Side-chain swaps in a minibinder against a bacterial OmpA-like domain

A site that mixes hydrocarbon with positive charge poses a double problem: a binder must cover nonpolar side chains without cutting charged ones off from water or a polar partner. This site, on a bacterial OmpA-like domain-containing protein, combined leucines and arginines on a helix with a neighbouring, largely nonpolar strand. All structures and effects on binding described here came from prediction and are at best plausible estimates, since nothing was measured.

Target sequence: MRKALFLTLSLASLAFAPGAMAAGVAGMAAVSYGEPVLTAVSVSFPDSSTTFRPDASTAELLAEAKGATIIYVSGRTSTLRPSASDEALALRRALSARQYLIARGVSPLKIMVNFASAADFVADNSTPEGRYENQRVDIEVIYVPTY

Starting binder, 94 residues: SIELNMEIVLVERIGELEWVITVQVLIDEDIDLSDDEVLEIAEKQLKEKARKLGHELEIKDLKVFDREGNDVILKFIALNSSEEFIKRFRRLVN

The predicted pose of the binder on its target:
């Protein structure tokens, strides 16, 4: 498709430019980027567990992660205060999720890991149900479409 | 002889030229290495890779952070290391 690329650029200033010229800007550099698409999932772990086990619907969403531009993997605990052993737990959860993604074809270069113990609570940490929600991995899959 | 499968999984800046680096080491199931042996081999390999980038890697407090069998997490402080070097080093190790 020959593009009125520069004609489109002047639309903001001209607003009412003369009838469209199909100016032949070659389409050889016509790669456009769409708005980034974010898919976010969370997977909880049983107490002390580091085994990443997404349910079927989450696994289905993550199956498309191979095409992502970048993926953030964040490991967390529900513990009361930071400690070395709890930081190791948070890290191990994130690494289990990372290995799951790599096994399904995601490039390690696209996966950014972070971890923290006793941080970023998403639920009431004083209840067992809230602690289960807090002891988790968050995965943010970012895809930038091209046209 | 033994070459460790290492990957830098986290880099945290703690000063202008100081970084905490976290490395995951996956040892083959049929190889049994003590913590001290893992640290010795890893340090040698990390320094060799840094030398390929023209940098003499200065390591402080290299230790086993966590270990589950042959899945070992190491941490150390990289001293006198620019951000440009750290980015290139991570790509080379990984």
């Amino acid at each position: 498709m020959r593009k009125a690329l520069f004609l489109t650029l002047s639309l903001a200033s001209l607003a009412f430019a003369p009838g469209a010229m199909a100016a032949g800007v070659a389409g050889m550099a016509a790669v456009s980027y769409g708005e980034p698409v974010l898919t976010a999932v969370s997977v909880s772990f049983p107490d002390s567990s580091t085994t990443f086990r997404p349910d079927a619907s989450t696994a289905e969403l993550l199956a498309e992660a191979k095409g992502a531009t970048i993926i953030y993997v964040s490991g967390r605990t529900s513990t009361l205060r930071p400690s070395a052993s709890d930081e190791a737990l948070a890290l191990r959860r994130a690494l289990s999720a990372r290995q799951y993604l790599i096994a399904r074809g995601v490039s390690p270069l696209k996966i950014m890991v972070n971890f923290a113990s006793a941080a970023d609570f998403v639920a009431d940490n004083s209840t067992p149900e809230g602690r289960y929600e807090n002891q988790r991995v968050d995965i943010e899959v970012i895809y930038v479409p091209t046209y | 002889s033994i070459e460790l499968n290492m990957e830098i999984v986290l880099v945290e800046r703690i000063g202008e030229l100081e970084w905490v680096i976290t490395v995951q080491v996956l040892i083959d199931e049929d190889i049994d290495l003590s913590d001290d042996e893992v640290l010795e081999i890893a340090e040698k390999q990390l320094k060799e890779k840094a030398r390929k980038l023209g940098h003499e890697l200065e390591i402080k407090d290299l230790k086993v952070f966590d270990r589950e069998g042959n899945d070992v997490i190491l941490k150390f402080i990289a001293l006198n290391s620019s951000e440009e070097f750290i980015k290139r080093f991570r790509r080379l190790v990984n």

Every swap was made in the binder, and each variant was built on and compared with the incumbent, the best design up to that point.

The first variant, p.Ile73Trp, altered a residue in the binder's fifth strand that packed against target Arg92. The predicted effect was strongly negative. No reliable binding arrangement emerged, possibly because the broad indole ring could not fit where isoleucine had lain against the arginine.

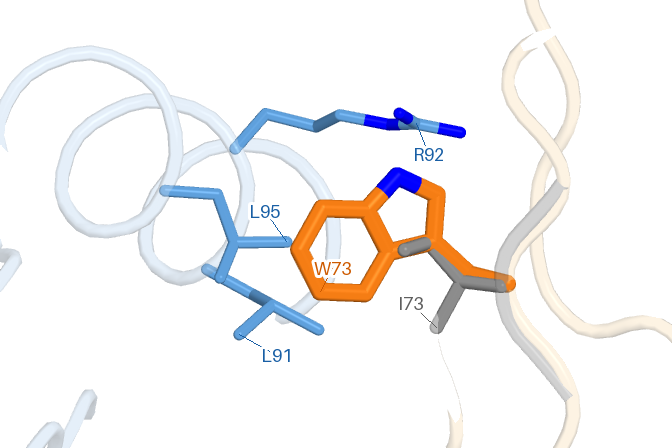
The p.Ile73Trp swap overlaid on the incumbent's pose near target Leu91, Arg92 and Leu95, with the old side chain gray, the new one orange and target residues blue. Throughout, dashed lines are the polar contacts of just the one model drawn; only those that persist from model to model count as bonds in the text.

In p.Thr22Ala/p.Phe65Lys, the second-strand threonine had grazed target Leu91, while the fourth-strand phenylalanine had covered target Glu87, Ala88 and Leu91. This variant was inferior by the score, and its placement was uncertain. Replacing an aromatic cover with a charged chain probably suited the patch poorly, although the two swaps were not separated.

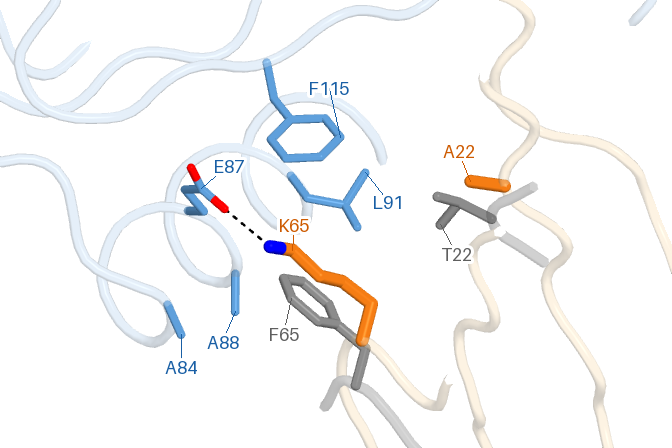
The p.Thr22Ala/p.Phe65Lys swaps with target Glu87, Ala88, Leu91 and Phe115.

The pair p.Asp66Met/p.Asp71Gly replaced two salt-bridge partners of target Arg92. Asp66, in the fourth strand, also packed on target Ala88, and Asp71, in the fifth, also made a backbone hydrogen bond with the arginine. The variant came out far behind in the prediction, with no dependable pose. Losing two carboxylates around one positive charge was the likely cause.

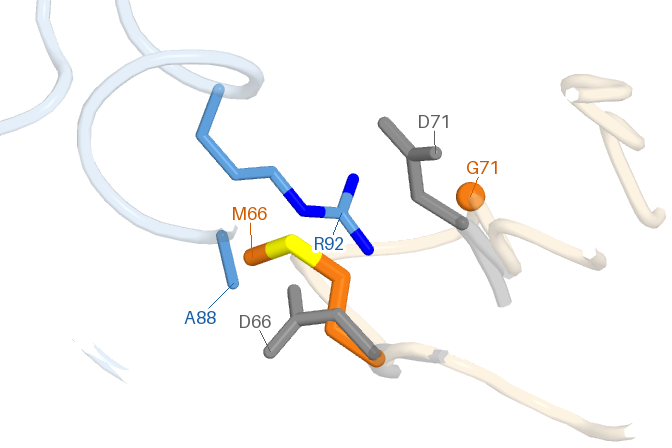
The p.Asp66Met/p.Asp71Gly swaps overlaid on the incumbent's pose beside target Ala88 and Arg92.

The single swap p.Asp71Ala removed just one of those carboxylates from target Arg92. It too was far inferior by the score and could not be placed with confidence. The remaining acids, binder Asp66 and Glu68, apparently could not compensate.

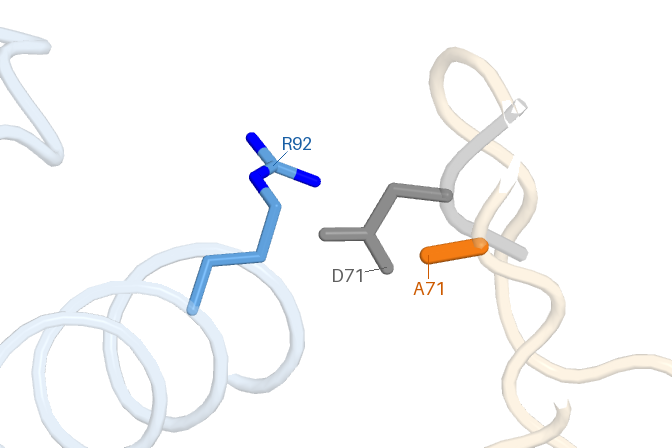
The p.Asp71Ala swap beside target Arg92.

Next, p.Arg67Glu/p.Val72Gly changed fourth- and fifth-strand residues that only brushed target Arg92. The predicted effect was negative, and the docking became uncertain. Such marginal contacts explained little; glycine, a poor strand former, may have loosened the sheet carrying the acids.

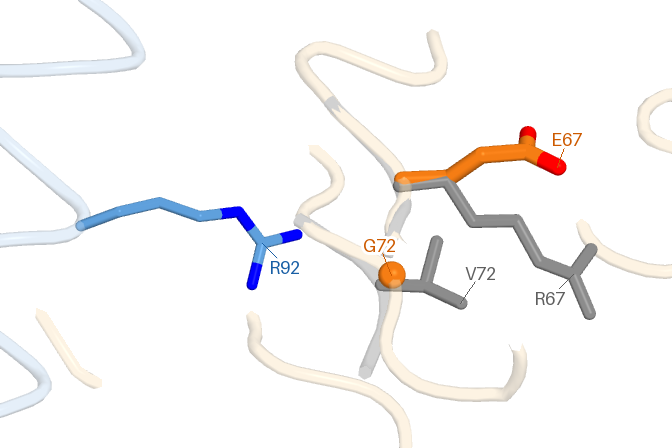
The p.Arg67Glu/p.Val72Gly swaps near target Arg92.

With p.Asp66Phe, a ring replaced the acid that lay against target Ala88 and paired with Arg92. The variant fell far behind in the prediction and lacked a trustworthy pose. Aromatic rings can stack on arginine, but here that seemed no substitute for a compact counter-charge.

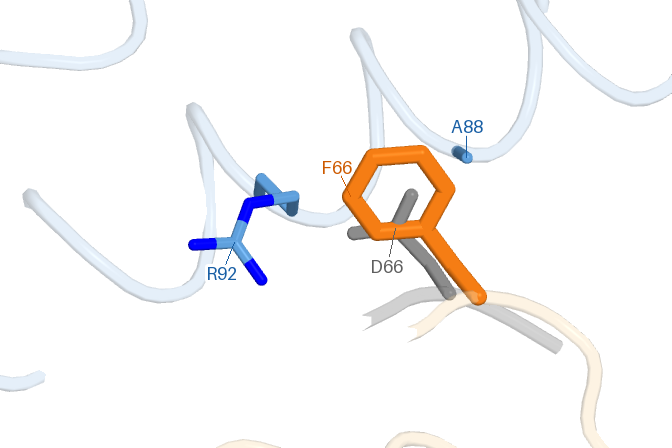
The p.Asp66Phe swap with target Ala88 and Arg92.

The swap p.Ile73Tyr returned to the isoleucine resting on target Arg92. Its predicted effect was strongly negative, again without a settled complex. Together with the tryptophan result, this suggested that the position had little room for a large aromatic.

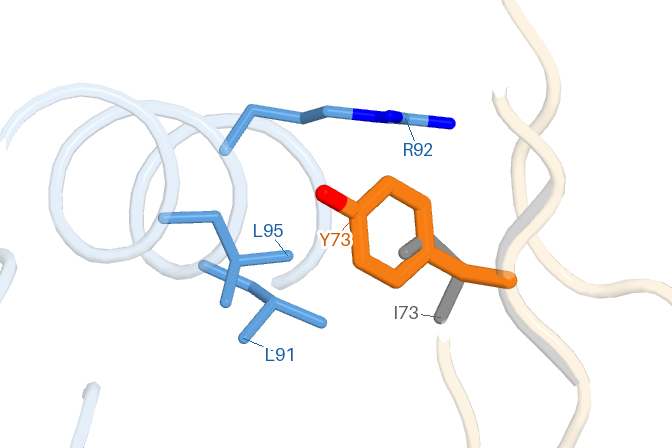
The p.Ile73Tyr swap overlaid on the incumbent's pose near target Leu91, Arg92 and Leu95.

In the first strand, p.Glu7Tyr replaced the salt-bridge partner of target Arg98. The variant was far inferior by the score, and no convincing pose was found. This design may have relied on that charge pair, or tyrosine may simply have fitted badly.

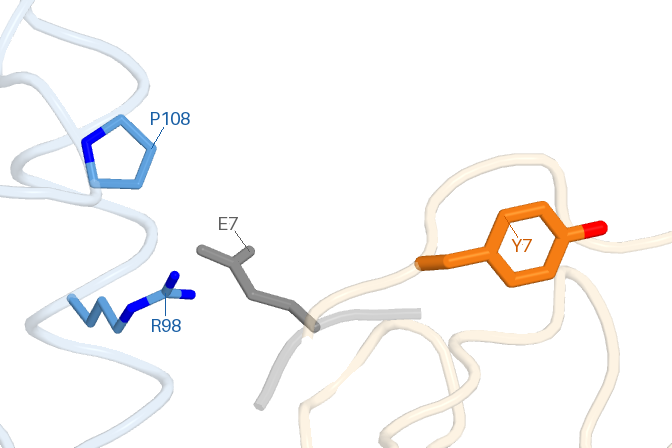
The p.Glu7Tyr swap with target Arg98 and Pro108.

The variant p.Gly15Ser/p.Phe89Leu changed a first-strand and a second-helix position, neither in steady contact with the target. It came out ahead in the prediction and became the incumbent. The new residues also made no lasting contact, so the interface did not explain the gain; an effect on the binder's own fold was possible.

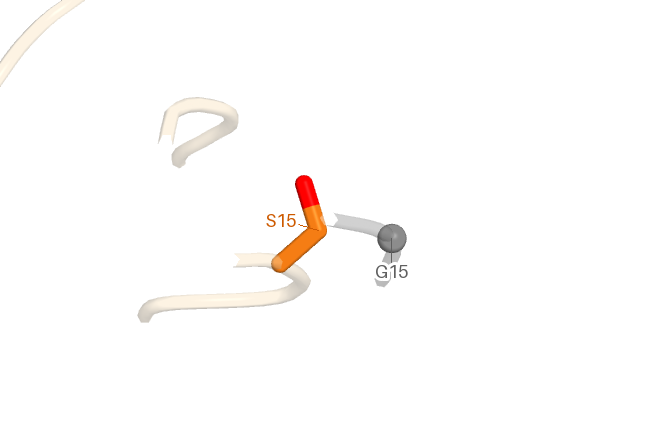
The p.Gly15Ser swap, with no target residue close enough to draw.

Both swaps in p.Glu7Ile/p.Val9Tyr lay in the first strand, where Glu7 paired with target Arg98 and Val9 now packed on target Leu95 and Arg98. The predicted effect was strongly negative, leaving the binder's position unresolved. Crowding by tyrosine, the lost charge pair, or both could have been responsible.

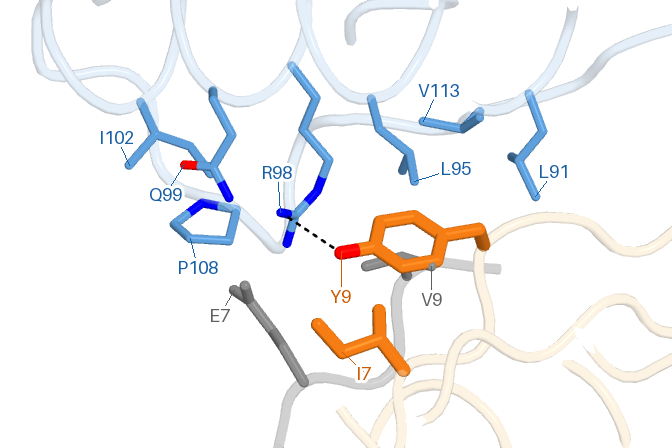
The p.Glu7Ile/p.Val9Tyr swaps with target residues including Leu95, Arg98 and Pro108.

In p.Glu68Asp/p.Asp71Glu, one acid was shortened and another lengthened. Both had formed salt bridges with target Arg92, against which fourth-strand Glu68 also packed. Although charge was conserved, the variant was far inferior by the score and had no reliable pose. The reach of each carboxylate, and not just its charge, therefore seemed to matter at one or both positions.

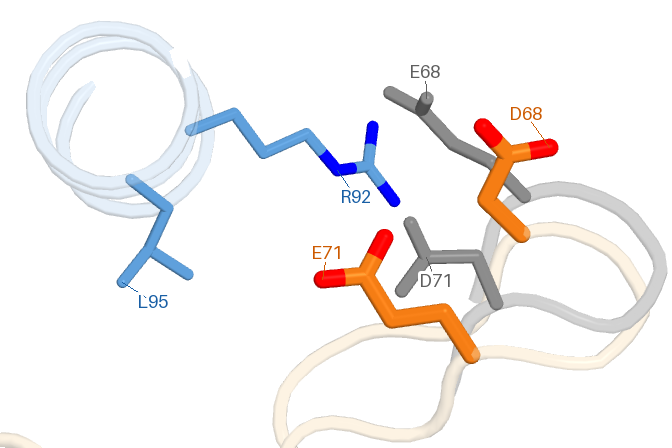
The p.Glu68Asp/p.Asp71Glu swaps with target Arg92 and Leu95.

The variant p.Val9Met/p.Gln24Glu altered the valine on target Leu95 and Arg98, along with a second-strand glutamine that lightly touched target Arg92 and Leu95. It came out far behind in the prediction, with its placement in doubt. Methionine may have been too long for the valine's space, but the added charge could also have contributed.

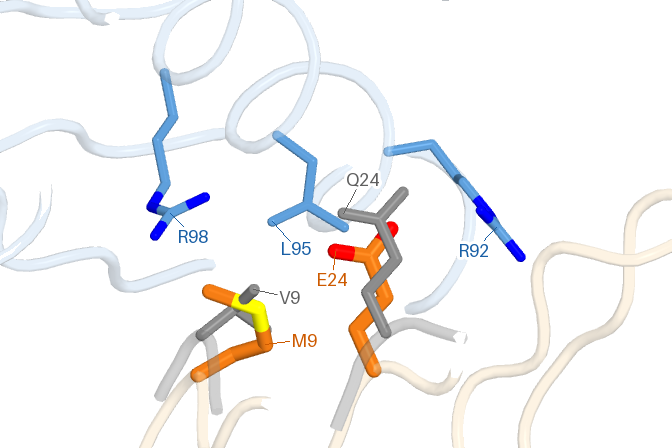
The p.Val9Met/p.Gln24Glu swaps with target Arg92, Leu95 and Arg98.

Alone, p.Gln24Glu tested that same fringe contact with target Arg92 and Leu95. The predicted effect was negative, though less so than for the pair. Glutamate kept the faint contacts and formed no salt bridge, so it perhaps placed a charge beside leucine for no return. The comparison implicated Met9 in the larger loss before it.

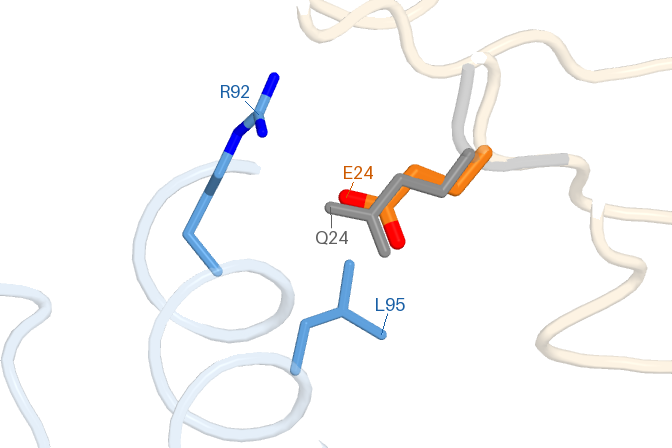
The p.Gln24Glu swap with target Arg92 and Leu95.

The swap p.Leu10Ile changed the branching of a first-strand residue that packed on target Phe115. It was superior by the score and was carried forward. Isoleucine retained Phe115 and also reached target Val113. Its shape probably matched this nonpolar strand better, and branching near the backbone generally suits a binder strand too.

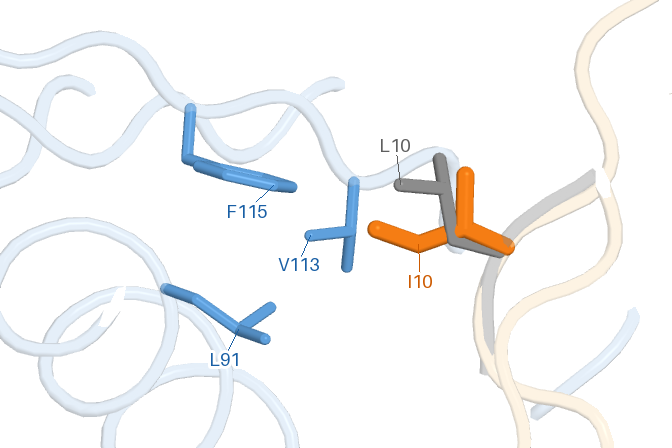
The p.Leu10Ile swap with target Leu91, Val113 and Phe115.

With p.Thr22Tyr, a large ring replaced the second-strand threonine that scarcely reached target Leu91. The predicted effect was strongly positive, making this the new incumbent. Tyr22 packed on target Phe115, while binder Arg90, in the second helix, gained hydrogen bonds to the backbone of target Pro108 and Ile111. The ring likely filled vacant space and may have settled the binder so that its helix could engage.

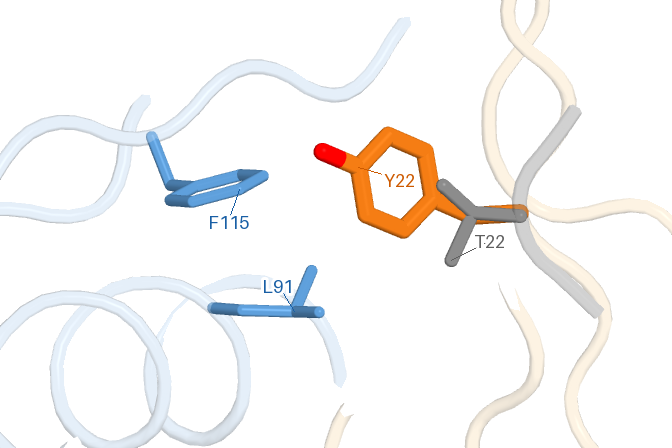
The p.Thr22Tyr swap with target Leu91 and Phe115.

In p.Glu7Phe/p.Asn94Gln, the swaps replaced the glutamate paired with target Arg98 and the C-terminal asparagine, which skimmed target Arg98, Pro108 and Leu109. The variant came out ahead in the prediction, and both swaps were kept. Phe7 made no steady contact, but Gln94 hydrogen-bonded to Arg98 and packed on Pro108 and Leu109, and binder Arg90 added a bond to the Leu109 backbone. The longer amide may have taken over as Arg98's partner, something the earlier position 7 variants lacked, though neither swap was tested alone.

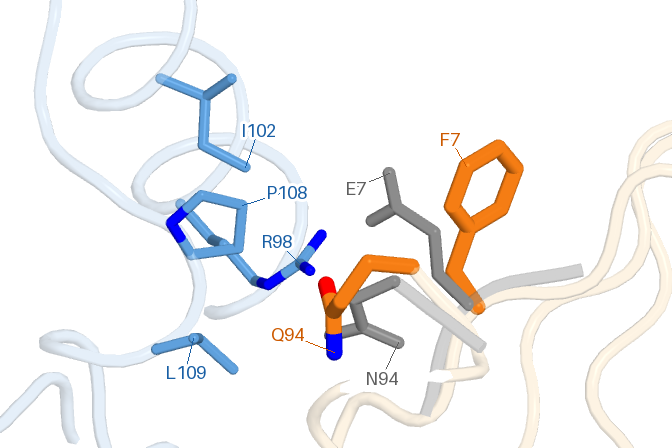
The p.Glu7Phe/p.Asn94Gln swaps with target Arg98, Pro108 and Leu109.

The pair p.Arg90Phe/p.Gln94Met made two polar residues nonpolar. Arg90 had bonded to the backbone of target Pro108, Leu109 and Ile111 and packed on Leu109 and Met112; Gln94 had bonded to target Arg98 and packed on Pro108 and Leu109. The variant was far inferior by the score. Phe90 lay against target Pro18 and Leu109, and Met94 kept the glutamine's packing, but the hydrogen bonds were gone. Binder Val11 and Trp19 now met target Phe16, and binder Ile73 met target Leu91. This extra nonpolar contact apparently could not replace the directional bonds.

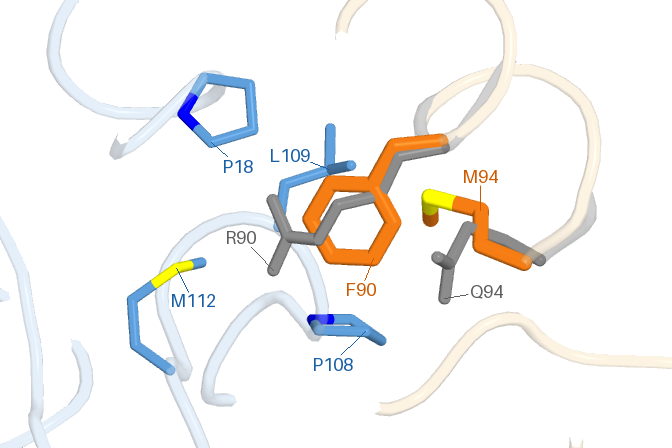
The p.Arg90Phe/p.Gln94Met swaps with target Pro18, Pro108, Leu109 and Met112, the old binder overlaid on the new pose.

The best design overall was thus p.Glu7Phe/p.Leu10Ile/p.Gly15Ser/p.Thr22Tyr/p.Phe89Leu/p.Asn94Gln. It came out far ahead of the starting binder in the prediction, with a confidently modelled interface.

Final binder: SIELNMFIVIVERISELEWVIYVQVLIDEDIDLSDDEVLEIAEKQLKEKARKLGHELEIKDLKVFDREGNDVILKFIALNSSEEFIKRLRRLVQ

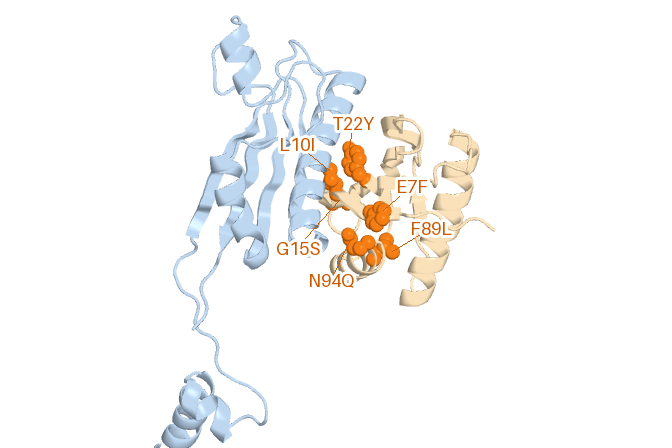
The final complex, with the target pale blue, the binder pale orange and side chains that differ from the start as orange spheres.

For this target, the predictions favored surrounding its Arg92 with binder Asp66, Glu68 and Asp71, at those side-chain lengths. They favored compact, branched residues at binder positions 9 and 73 against target Leu95, with Ile73 also on Arg92. The patch around target Leu91, Val113 and Phe115 suited broader nonpolar cover from binder Ile10, Tyr22 and Phe65. At the binder's C-terminal end, they favored Arg90 bonding to the target backbone and Gln94 partnering target Arg98, with binder Arg91 also packed on target Leu109. They disfavored removing or resizing the acids, enlarging positions 9 or 73, adding an acid at 24, leaving target Arg98 without a polar partner, and trading the hydrogen bonds of positions 90 and 94 for nonpolar bulk.